# Antibody variants against a bacterial HIT domain protein

The target is a bacterial HIT domain-containing protein: MEDCIFCRIIKREIPAEIEKETENLLVFKDRSPKAPIHLLLVPKTHYRDITVADGKVWEEIRQVSSKIAKEKNLKGFRLVHNAGEAAIVPHMHVHLLAEIKADREV

The starting binder is an antibody Fv: VH: EVQLVQSGAEVKKPGASVKVSCKASGYTVSKYFTHWVRQAPGQGLEWIGGILWKFGVKVYRRKFQGRVTMTADTSTSTVYMELSSLRSEDTAVYYCARKNRRGALDVWGQGTLVTVSS VL: DVQVTQSPSSLSASVGDRVTITCRSSQSLLNRRGTNALSWYLHKPGKAPQLLIYEASNRASGVPDRFSGSGSGTDFTLTISSLQPEDFATYYCMQSRDFKLTFGQGTKVEIK

Predicted starting complex, target first:
């Protein structure tokens, strides 16, 4: 059986600070935040990254991200997806970084 | 420039504890598993456990459960392994190693000899 | 837990010989990416282990092309095509399919 940190978090085998859960997504705080608000939006289905995920998953991430921004009255935010070898965990996830300024380097 | 540098050799009596440090440079230590592996005289490599600090994950080989604790101090880029209730069979060279994104231990510390003798 | 077993436990060979070491896993090491979570290491006394092969068949940086890895699933092979004096060492396979790692028991390659 292949071990995945995010699959275990979804199963509640590893604790996380859960922010929101939908039918297909779990949203939780990054343990090592790079911004005052740093969330991970994670599909419950194990896709390695955006290159193999169902297009409906990406649209749901967009919708949930927008809802979070509205609920928290975010003035601006950045969404980041690392695919392939750019990712620490090979389970699709999107970083939401908020309370950041426009001069933050890409 | 990626390196792991371990603390020096230790001589301990049975029943004592030892804490070995592993300082990383050239990468962000909290974002990778750091694993501990030992080799006792005349024996093969034996995995002890690993820590991935970013996600609060610690895994230990069952035979060490209850005697080993792994911690990290990200401000100093250092991982620690503490082994308690030492026995003579714990005499070994202890290595720390980074697991890369491809699942291999690509960077190793130089090793720390721990000798347990009366 | 995943076990890995190496064969042989030791062998004697001469410089220039072709050497083959096998590693068998109790469970498939093929992951969802289509790669095998199996790596090979060289270990000499007084030195840290050295990564040779990752993902069953890829040479690590700086490793000579006389070292090659093959296999998939549960059965894996390390081949040294022409043994050199510096290759007399103990070789280990390691599974990393899980967070828990498992080394094979080692294969000591000695001068005949």
């Amino acid at each position: 059986m292949e071990d995945c940190i995010f699959c275990r978090i979804i199963k509640r085998e590893i604790p996380a600070e859960i922010e929101k859960e939908t039918e297909n997504l779990l949203v939780f705080k990054d343990r090592s935040p790079k911004a005052p608000i740093h969330l991970l939006l994670v599909p419950k289905t194990h896709y390695r990254d955006i290159t193999v995920a169902d297009g409906k998953v990406w649209e749901e991430i967009r919708q949930v991200s927008s809802k979070i921004a509205k609920e928290k009255n975010l003035k601006g935010f950045r969404l980041v997806h690392n695919a392939g070898e750019a990712a620490i965990v090979p389970h699709m996830h999107v970083h939401l970084l908020a309370e950041i300024k426009a001069d933050r380097e890409v | 420039e990626v390196q792991l540098v371990q603390s020096g050799a230790e001589v301990k009596k049975p029943g004592a504890s030892v804490k070995v440090s592993c300082k990383a440079s050239g990468y962000t230590v909290s974002k990778y598993f750091t694993h501990w592996v030992r080799q006792a005289p005349g024996q093969g490599l034996e995995w002890i456990g690993g820590i991935l600090w970013k996600f609060g994950v610690k895994v230990y080989r069952r035979k060490f459960q209850g005697r080993v604790t792994m911690t990290a101090d990200t401000s100093t880029s250092t991982v620690y392994m503490e082994l308690s209730s030492l026995r003579s069979e714990d005499t070994a060279v202890y290595y720390c190693a980074r697991k890369n994104r491809r699942g291999a231990l690509d960077v190793w510390g130089q090793g720390t000899l721990v000798t347990v003798s009366s | 837990d995943v076990q890995v077993t190496q064969s042989p436990s030791s062998l004697s060979a001469s410089v220039g010989d072709r050497v083959t070491i096998t590693c068998r896993s109790s469970q498939s090491l093929l992951n969802r990416r289509g790669t095998n979570a199996l790596s090979w290491y060289l270990h000499k006394p007084g030195k840290a282990p050295q990564l040779l092969i990752y993902e069953a068949s890829n040479r690590a940086s700086g490793v000579p092309d006389r070292f090659s890895g093959s296999g998939s699933g549960t059965d894996f092979t390390l081949t040294i095509s022409s043994l050199q004096p510096e290759d007399f060492a103990t070789y280990y396979c390691m599974q990393s399919r899980d967070f828990k790692l498992t080394f094979g028991q080692g294969t000591k390659v000695e001068i005949k």

Binder residues are marked HC (heavy chain) or LC (light chain), and all others are the target's. Numbering is sequential along each chain.

At the start, the LC meets the target's N-terminal stretch, Met1 to Ile5, and His46. The HC covers hydrophobic Ile5, Phe6, Ile88 and Val89 and pairs with acidic Asp30 and Glu85. All structures and effects on binding are a prediction model's estimates, presumably reasonable but not measured. Each variant is made from and compared with the reference, the best design so far.

1. HC Arg102, in CDR-H3, forms a salt bridge with target Glu85. What does HC Arg102His do? Prediction: The edit is computed to be neutral and is not kept. Histidine finds no lasting contact, while HC Arg101 now lies against Glu85. The bridge seems to contribute little.

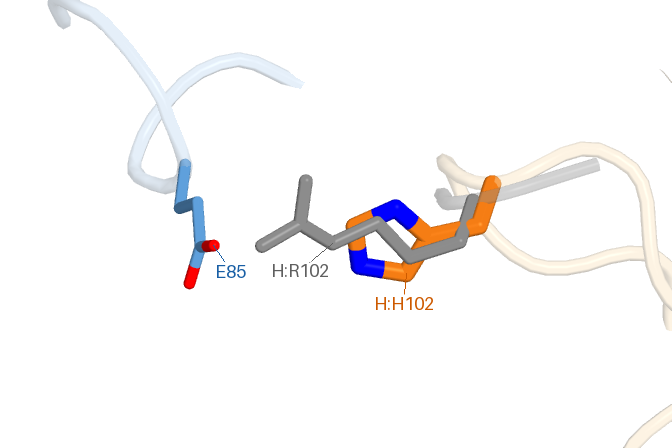
HC Arg102His near target Glu85, with the old side chain gray, the new one orange and the target blue. Dashes in these pictures mark polar contacts in a single prediction; a bond that most other predictions lack is treated as absent in the text.

2. LC Phe99, in CDR-L3, rests on target Asp3, Cys4 and Ile5, with a backbone hydrogen bond to Asp3. How does adding a hydroxyl through LC Phe99Tyr fare? Prediction: The computed effect is neutral, so the reference stays. Tyrosine trades those contacts for packing on Arg8, and gains and losses across the interface may cancel.

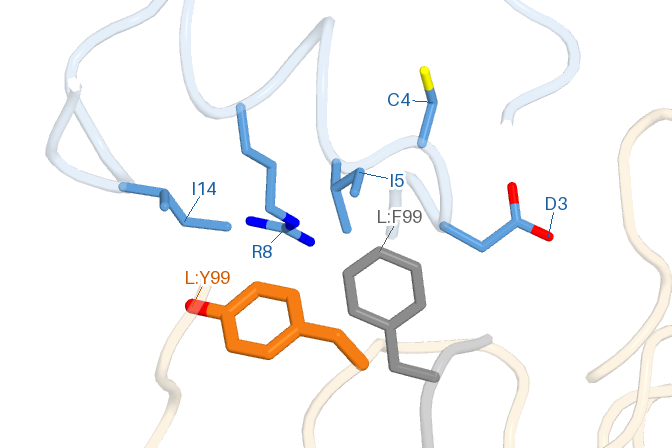
LC Phe99Tyr with target Asp3, Cys4, Ile5 and Arg8.

3. What if LC Phe99Trp enlarges the ring that lies on Asp3, Cys4 and Ile5? Prediction: This is computed to be unfavorable and is dropped. The complex cannot be modelled reliably, so crowding by the indole is only a guess.

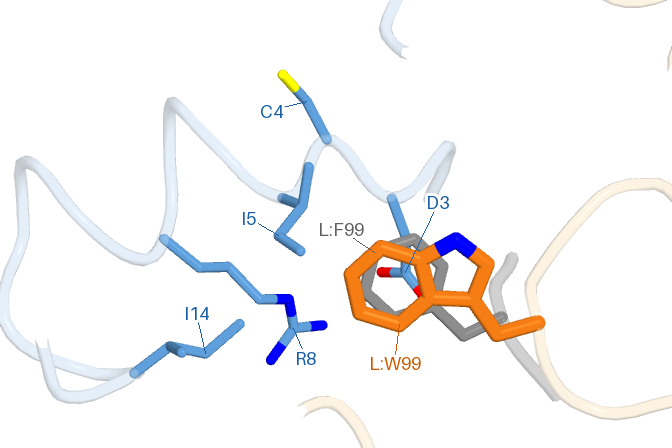
LC Phe99Trp with target Asp3, Cys4, Ile5 and Arg8.

4. HC Trp53, in CDR-H2, only grazes target Ser32. Does HC Trp53Ile matter? Prediction: It is computed to make little difference, and tryptophan stays. Isoleucine has no consistent partner, suggesting that little depends on this side chain.

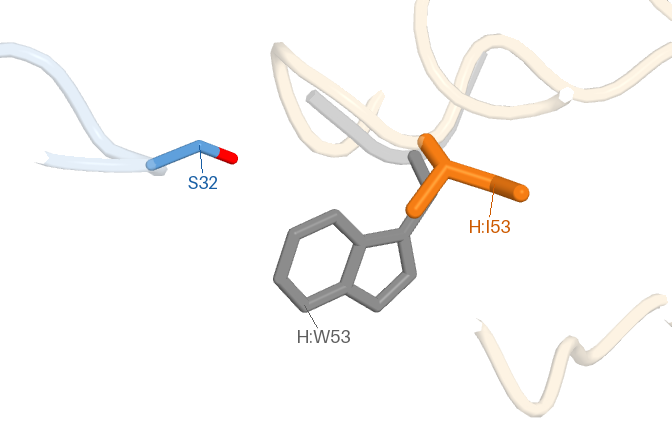
HC Trp53Ile beside target Ser32.

5. LC Arg97, in CDR-L3, leans on target Met1. What follows from LC Arg97Thr? Prediction: The variant is computed to be level with the reference, which stands. Threonine merely brushes Asp3, but neighboring LC Asp98 gains a backbone hydrogen bond to Asp3 and a salt bridge with Arg8, perhaps compensating.

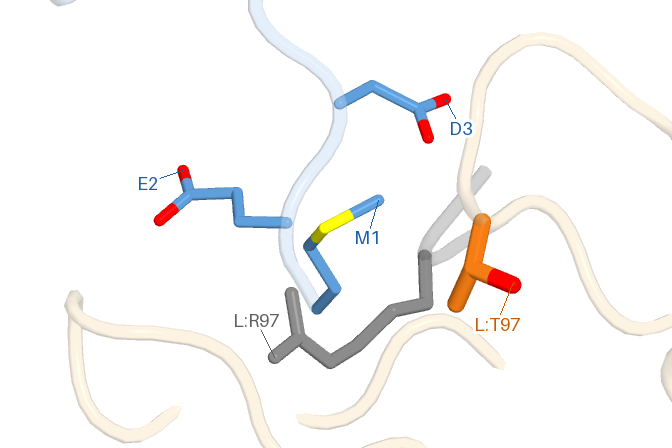
LC Arg97Thr with target Met1, Glu2 and Asp3.

6. How does LC Phe99Leu fare, replacing the ring on Asp3, Cys4 and Ile5 with a branched aliphatic group? Prediction: It is computed to be strongly favorable and becomes the reference. Leucine nestles against Asp3, Ile5 and Arg8, and its backbone hydrogen-bonds to that of Glu2. HC Phe33 reaches Ile5, HC Lys54 reaches Ser32 and HC Phe55 reaches Leu40, although the HC Arg102 bridge and the LC Arg32 hydrogen bonds to Glu2 and His46 disappear. A compact hydrophobic group probably fits the N-terminal helix better, letting both chains settle.

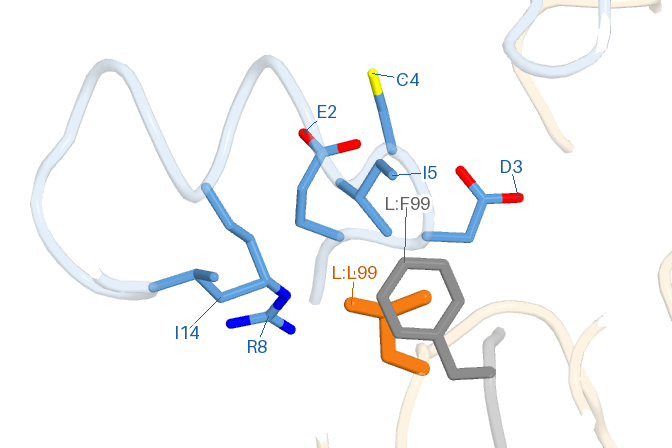
LC Phe99Leu with target Glu2, Asp3, Ile5 and Arg8.

7. LC Leu99 now sits against Asp3, Ile5 and Arg8. What does LC Leu99His do? Prediction: The computed effect is strongly unfavorable, so leucine stays. No dependable binding arrangement emerges, but a flat, polar ring may be a poor partner for Ile5.

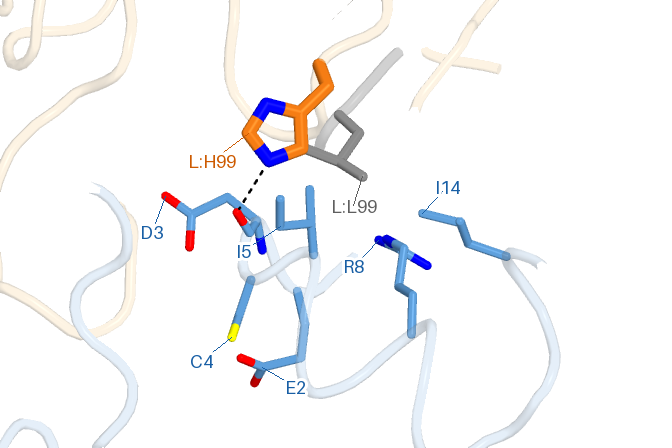
LC Leu99His with target Glu2, Asp3, Ile5 and Arg8.

8. What about LC Leu99Met, which offers those same target residues another hydrophobic side chain? Prediction: This too is computed to be strongly unfavorable and is discarded. Its contacts are uncertain. Methionine is longer, unbranched and more flexible, so leucine's shape probably matters beyond hydrophobicity alone.

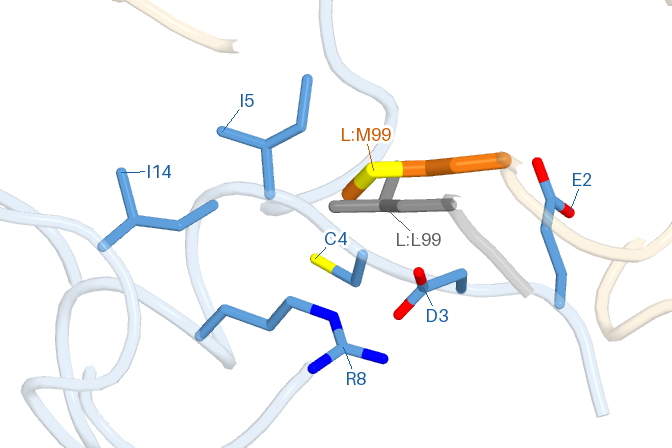
LC Leu99Met with target Glu2, Asp3, Ile5 and Arg8.

9. HC Arg102 now hardly reaches Glu85, while LC Leu99 holds Glu2, Asp3, Ile5 and Arg8. How do HC Arg102Asn and LC Leu99Tyr fare together? Prediction: The pair is computed to be strongly unfavorable and is dropped. The binder cannot be placed with confidence. Losing leucine is the likelier cause, since tyrosine earlier only matched phenylalanine, but this variant does not separate the edits.

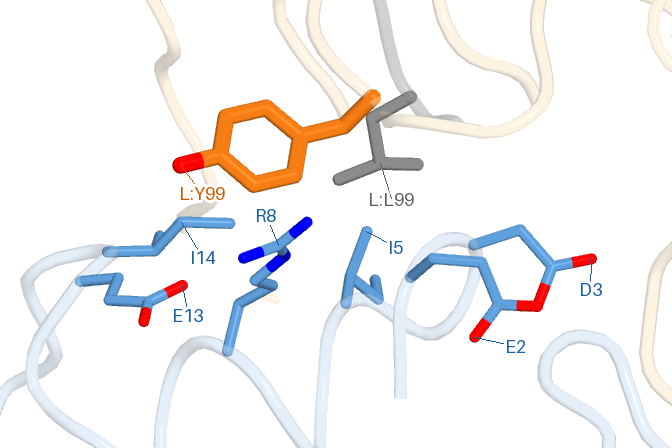
LC Leu99Tyr with target Glu2, Asp3, Ile5 and Arg8.

10. LC Arg32, in CDR-L1, forms salt bridges with target Glu2 and Asp3 and touches His46. What comes of LC Arg32Tyr? Prediction: The edit is computed to be strongly unfavorable, and arginine stays. Tyrosine contacts Met1 and His46, while LC Val2, LC Gln27 and LC Arg97 all lose Met1. The acidic pair probably needs a positive charge here, even though LC Arg97 gains a bridge to Glu2.

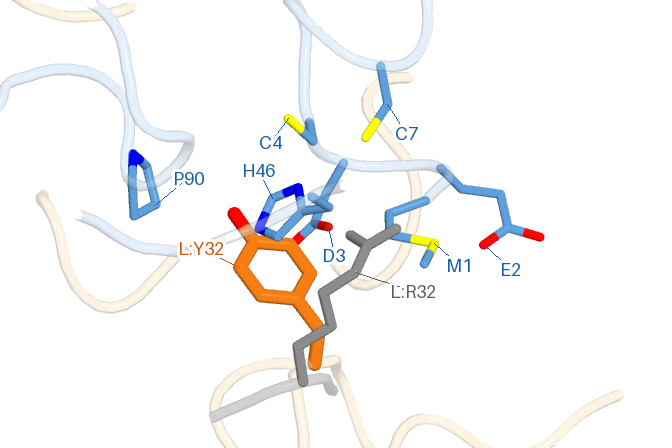
LC Arg32Tyr with target Met1, Glu2, Asp3 and His46.

11. HC Arg101, in CDR-H3, lies on Ile88. LC Asp98 touches Met1, hydrogen-bonds to the Glu2 backbone and pairs with Arg8. What do HC Arg101Lys and LC Asp98Asn do? Prediction: Together they are computed to be strongly unfavorable, and neither is kept. There is no trustworthy structure to inspect. Removing the charge opposite Arg8 is a plausible cause, though either edit could contribute.

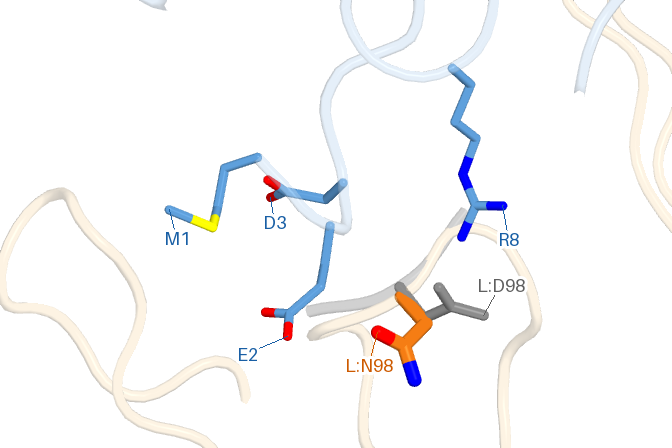
LC Asp98Asn with target Met1, Glu2, Asp3 and Arg8.

12. LC Arg32 bridges to Glu2 and Asp3, whereas LC Arg33 has no regular target partner. What if LC Arg32Tyr comes with LC Arg33Val? Prediction: The computed result is strongly unfavorable, leaving the reference unchanged. Tyrosine touches Met1, Asp3, His46 and Pro90, valine stays unengaged, and the same LC contacts with Met1 vanish. Added packing apparently cannot replace the salt bridges.

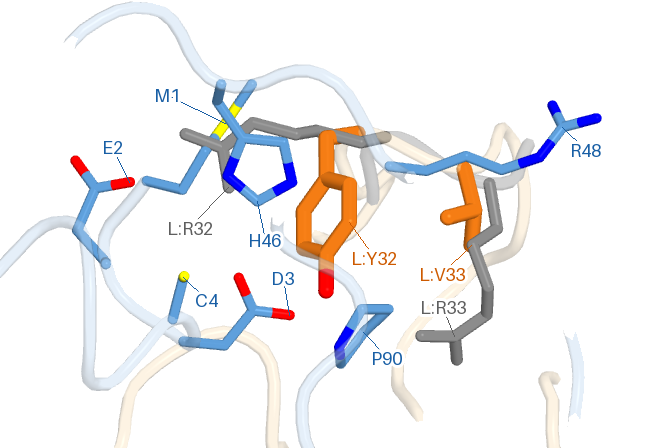
LC Arg32Tyr and LC Arg33Val with target Met1, Glu2, Asp3, His46 and Pro90.

13. HC Lys31, in CDR-H1, rests on Ile88, and LC Arg97 now pairs with Asp3 besides touching Met1. How does HC Lys31Ile with LC Arg97Gln fare? Prediction: This combination is computed to be strongly unfavorable and is set aside. Its binding geometry is unresolved. Losing the charge near Asp3 may matter, but neither edit is tested alone.

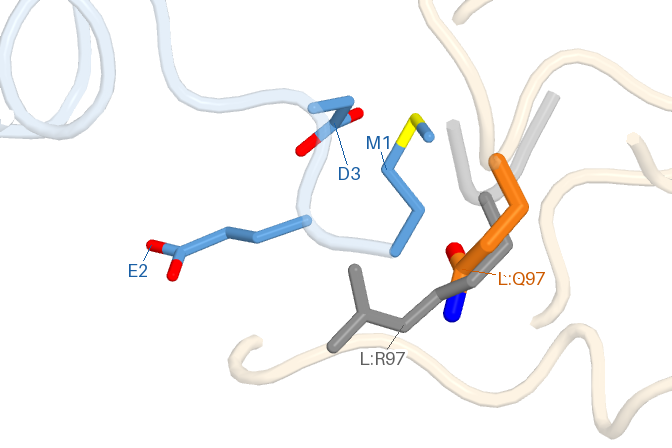
LC Arg97Gln with target Met1, Glu2 and Asp3.

14. HC Phe33, in CDR-H1, contacts Ile5, and LC Ser28, in CDR-L1, skims Met1. What do HC Phe33Trp and LC Ser28Asn bring? Prediction: They are computed to be favorable, and both enter the reference. Each new residue keeps its predecessor's partner, so the contacts do not explain the gain. Tryptophan might cover Ile5 more fully, but the credit belongs to the pair.

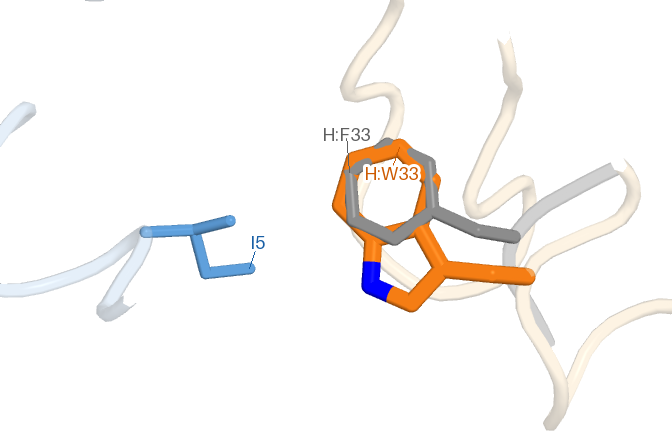
HC Phe33Trp beside target Ile5.

15. HC Lys54, in CDR-H2, has a salt bridge with Asp30, backbone hydrogen bonding with Ser32 and contact with Ile88. What does HC Lys54Tyr do? Prediction: The edit is computed to be strongly favorable and is kept. Tyrosine gives up the Asp30 and Ser32 bonds, retains Ile88 and lies against Lys34, with a backbone hydrogen bond to it. HC Phe55 gains His93 and His95, while HC Val57 leaves Ile14. An uncharged ring probably suits the hydrocarbon stem of Lys34 and may help seat HC Phe55.

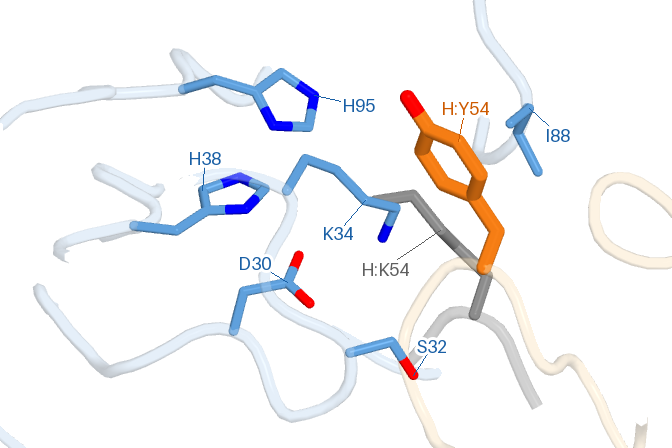
HC Lys54Tyr with target Asp30, Ser32, Lys34, Ile88 and His95.

The best design carries HC Phe33Trp, HC Lys54Tyr, LC Ser28Asn and LC Phe99Leu. It is computed to be far more favorable than the start, with a confidently modelled interface.

Its sequence is: VH: EVQLVQSGAEVKKPGASVKVSCKASGYTVSKYWTHWVRQAPGQGLEWIGGILWYFGVKVYRRKFQGRVTMTADTSTSTVYMELSSLRSEDTAVYYCARKNRRGALDVWGQGTLVTVSS VL: DVQVTQSPSSLSASVGDRVTITCRSSQNLLNRRGTNALSWYLHKPGKAPQLLIYEASNRASGVPDRFSGSGSGTDFTLTISSLQPEDFATYYCMQSRDLKLTFGQGTKVEIK

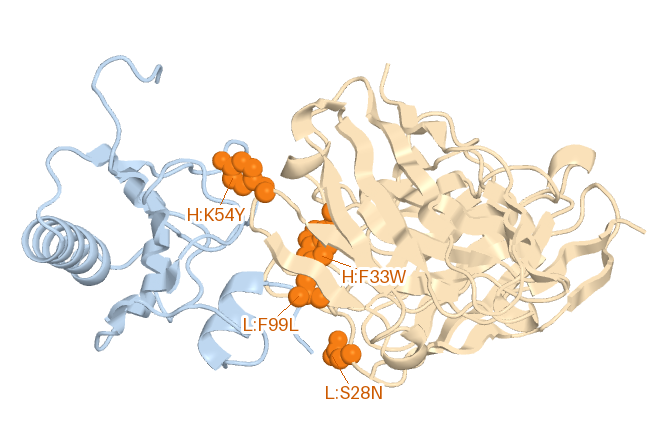
The final complex, with the target pale blue, the binder pale orange and side chains that differ from the start as orange spheres.

At the target's N-terminus, the predictions favor compact, branched LC Leu99 against Asp3, Ile5 and Arg8, surrounded by complementary charges. Positive LC Arg32 faces Glu2 and Asp3. LC Arg97 pairs with Asp3 and LC Asp98 with Arg8, although support for these two charges comes only from combined edits.

On the hydrophobic surface, they favor aromatics: HC Tyr54 against Lys34 and Ile88, and HC Trp33 on Ile5, tested only alongside LC Asn28. HC Phe55, never varied, spans Ile5, Phe6, Leu40, Ile88, Val89, His93 and His95. The salt bridges to Asp30 and Glu85 appear dispensable. The predictions argue against rings or methionine at LC position 99, and against trading the charge of LC Arg32 for aromatic packing.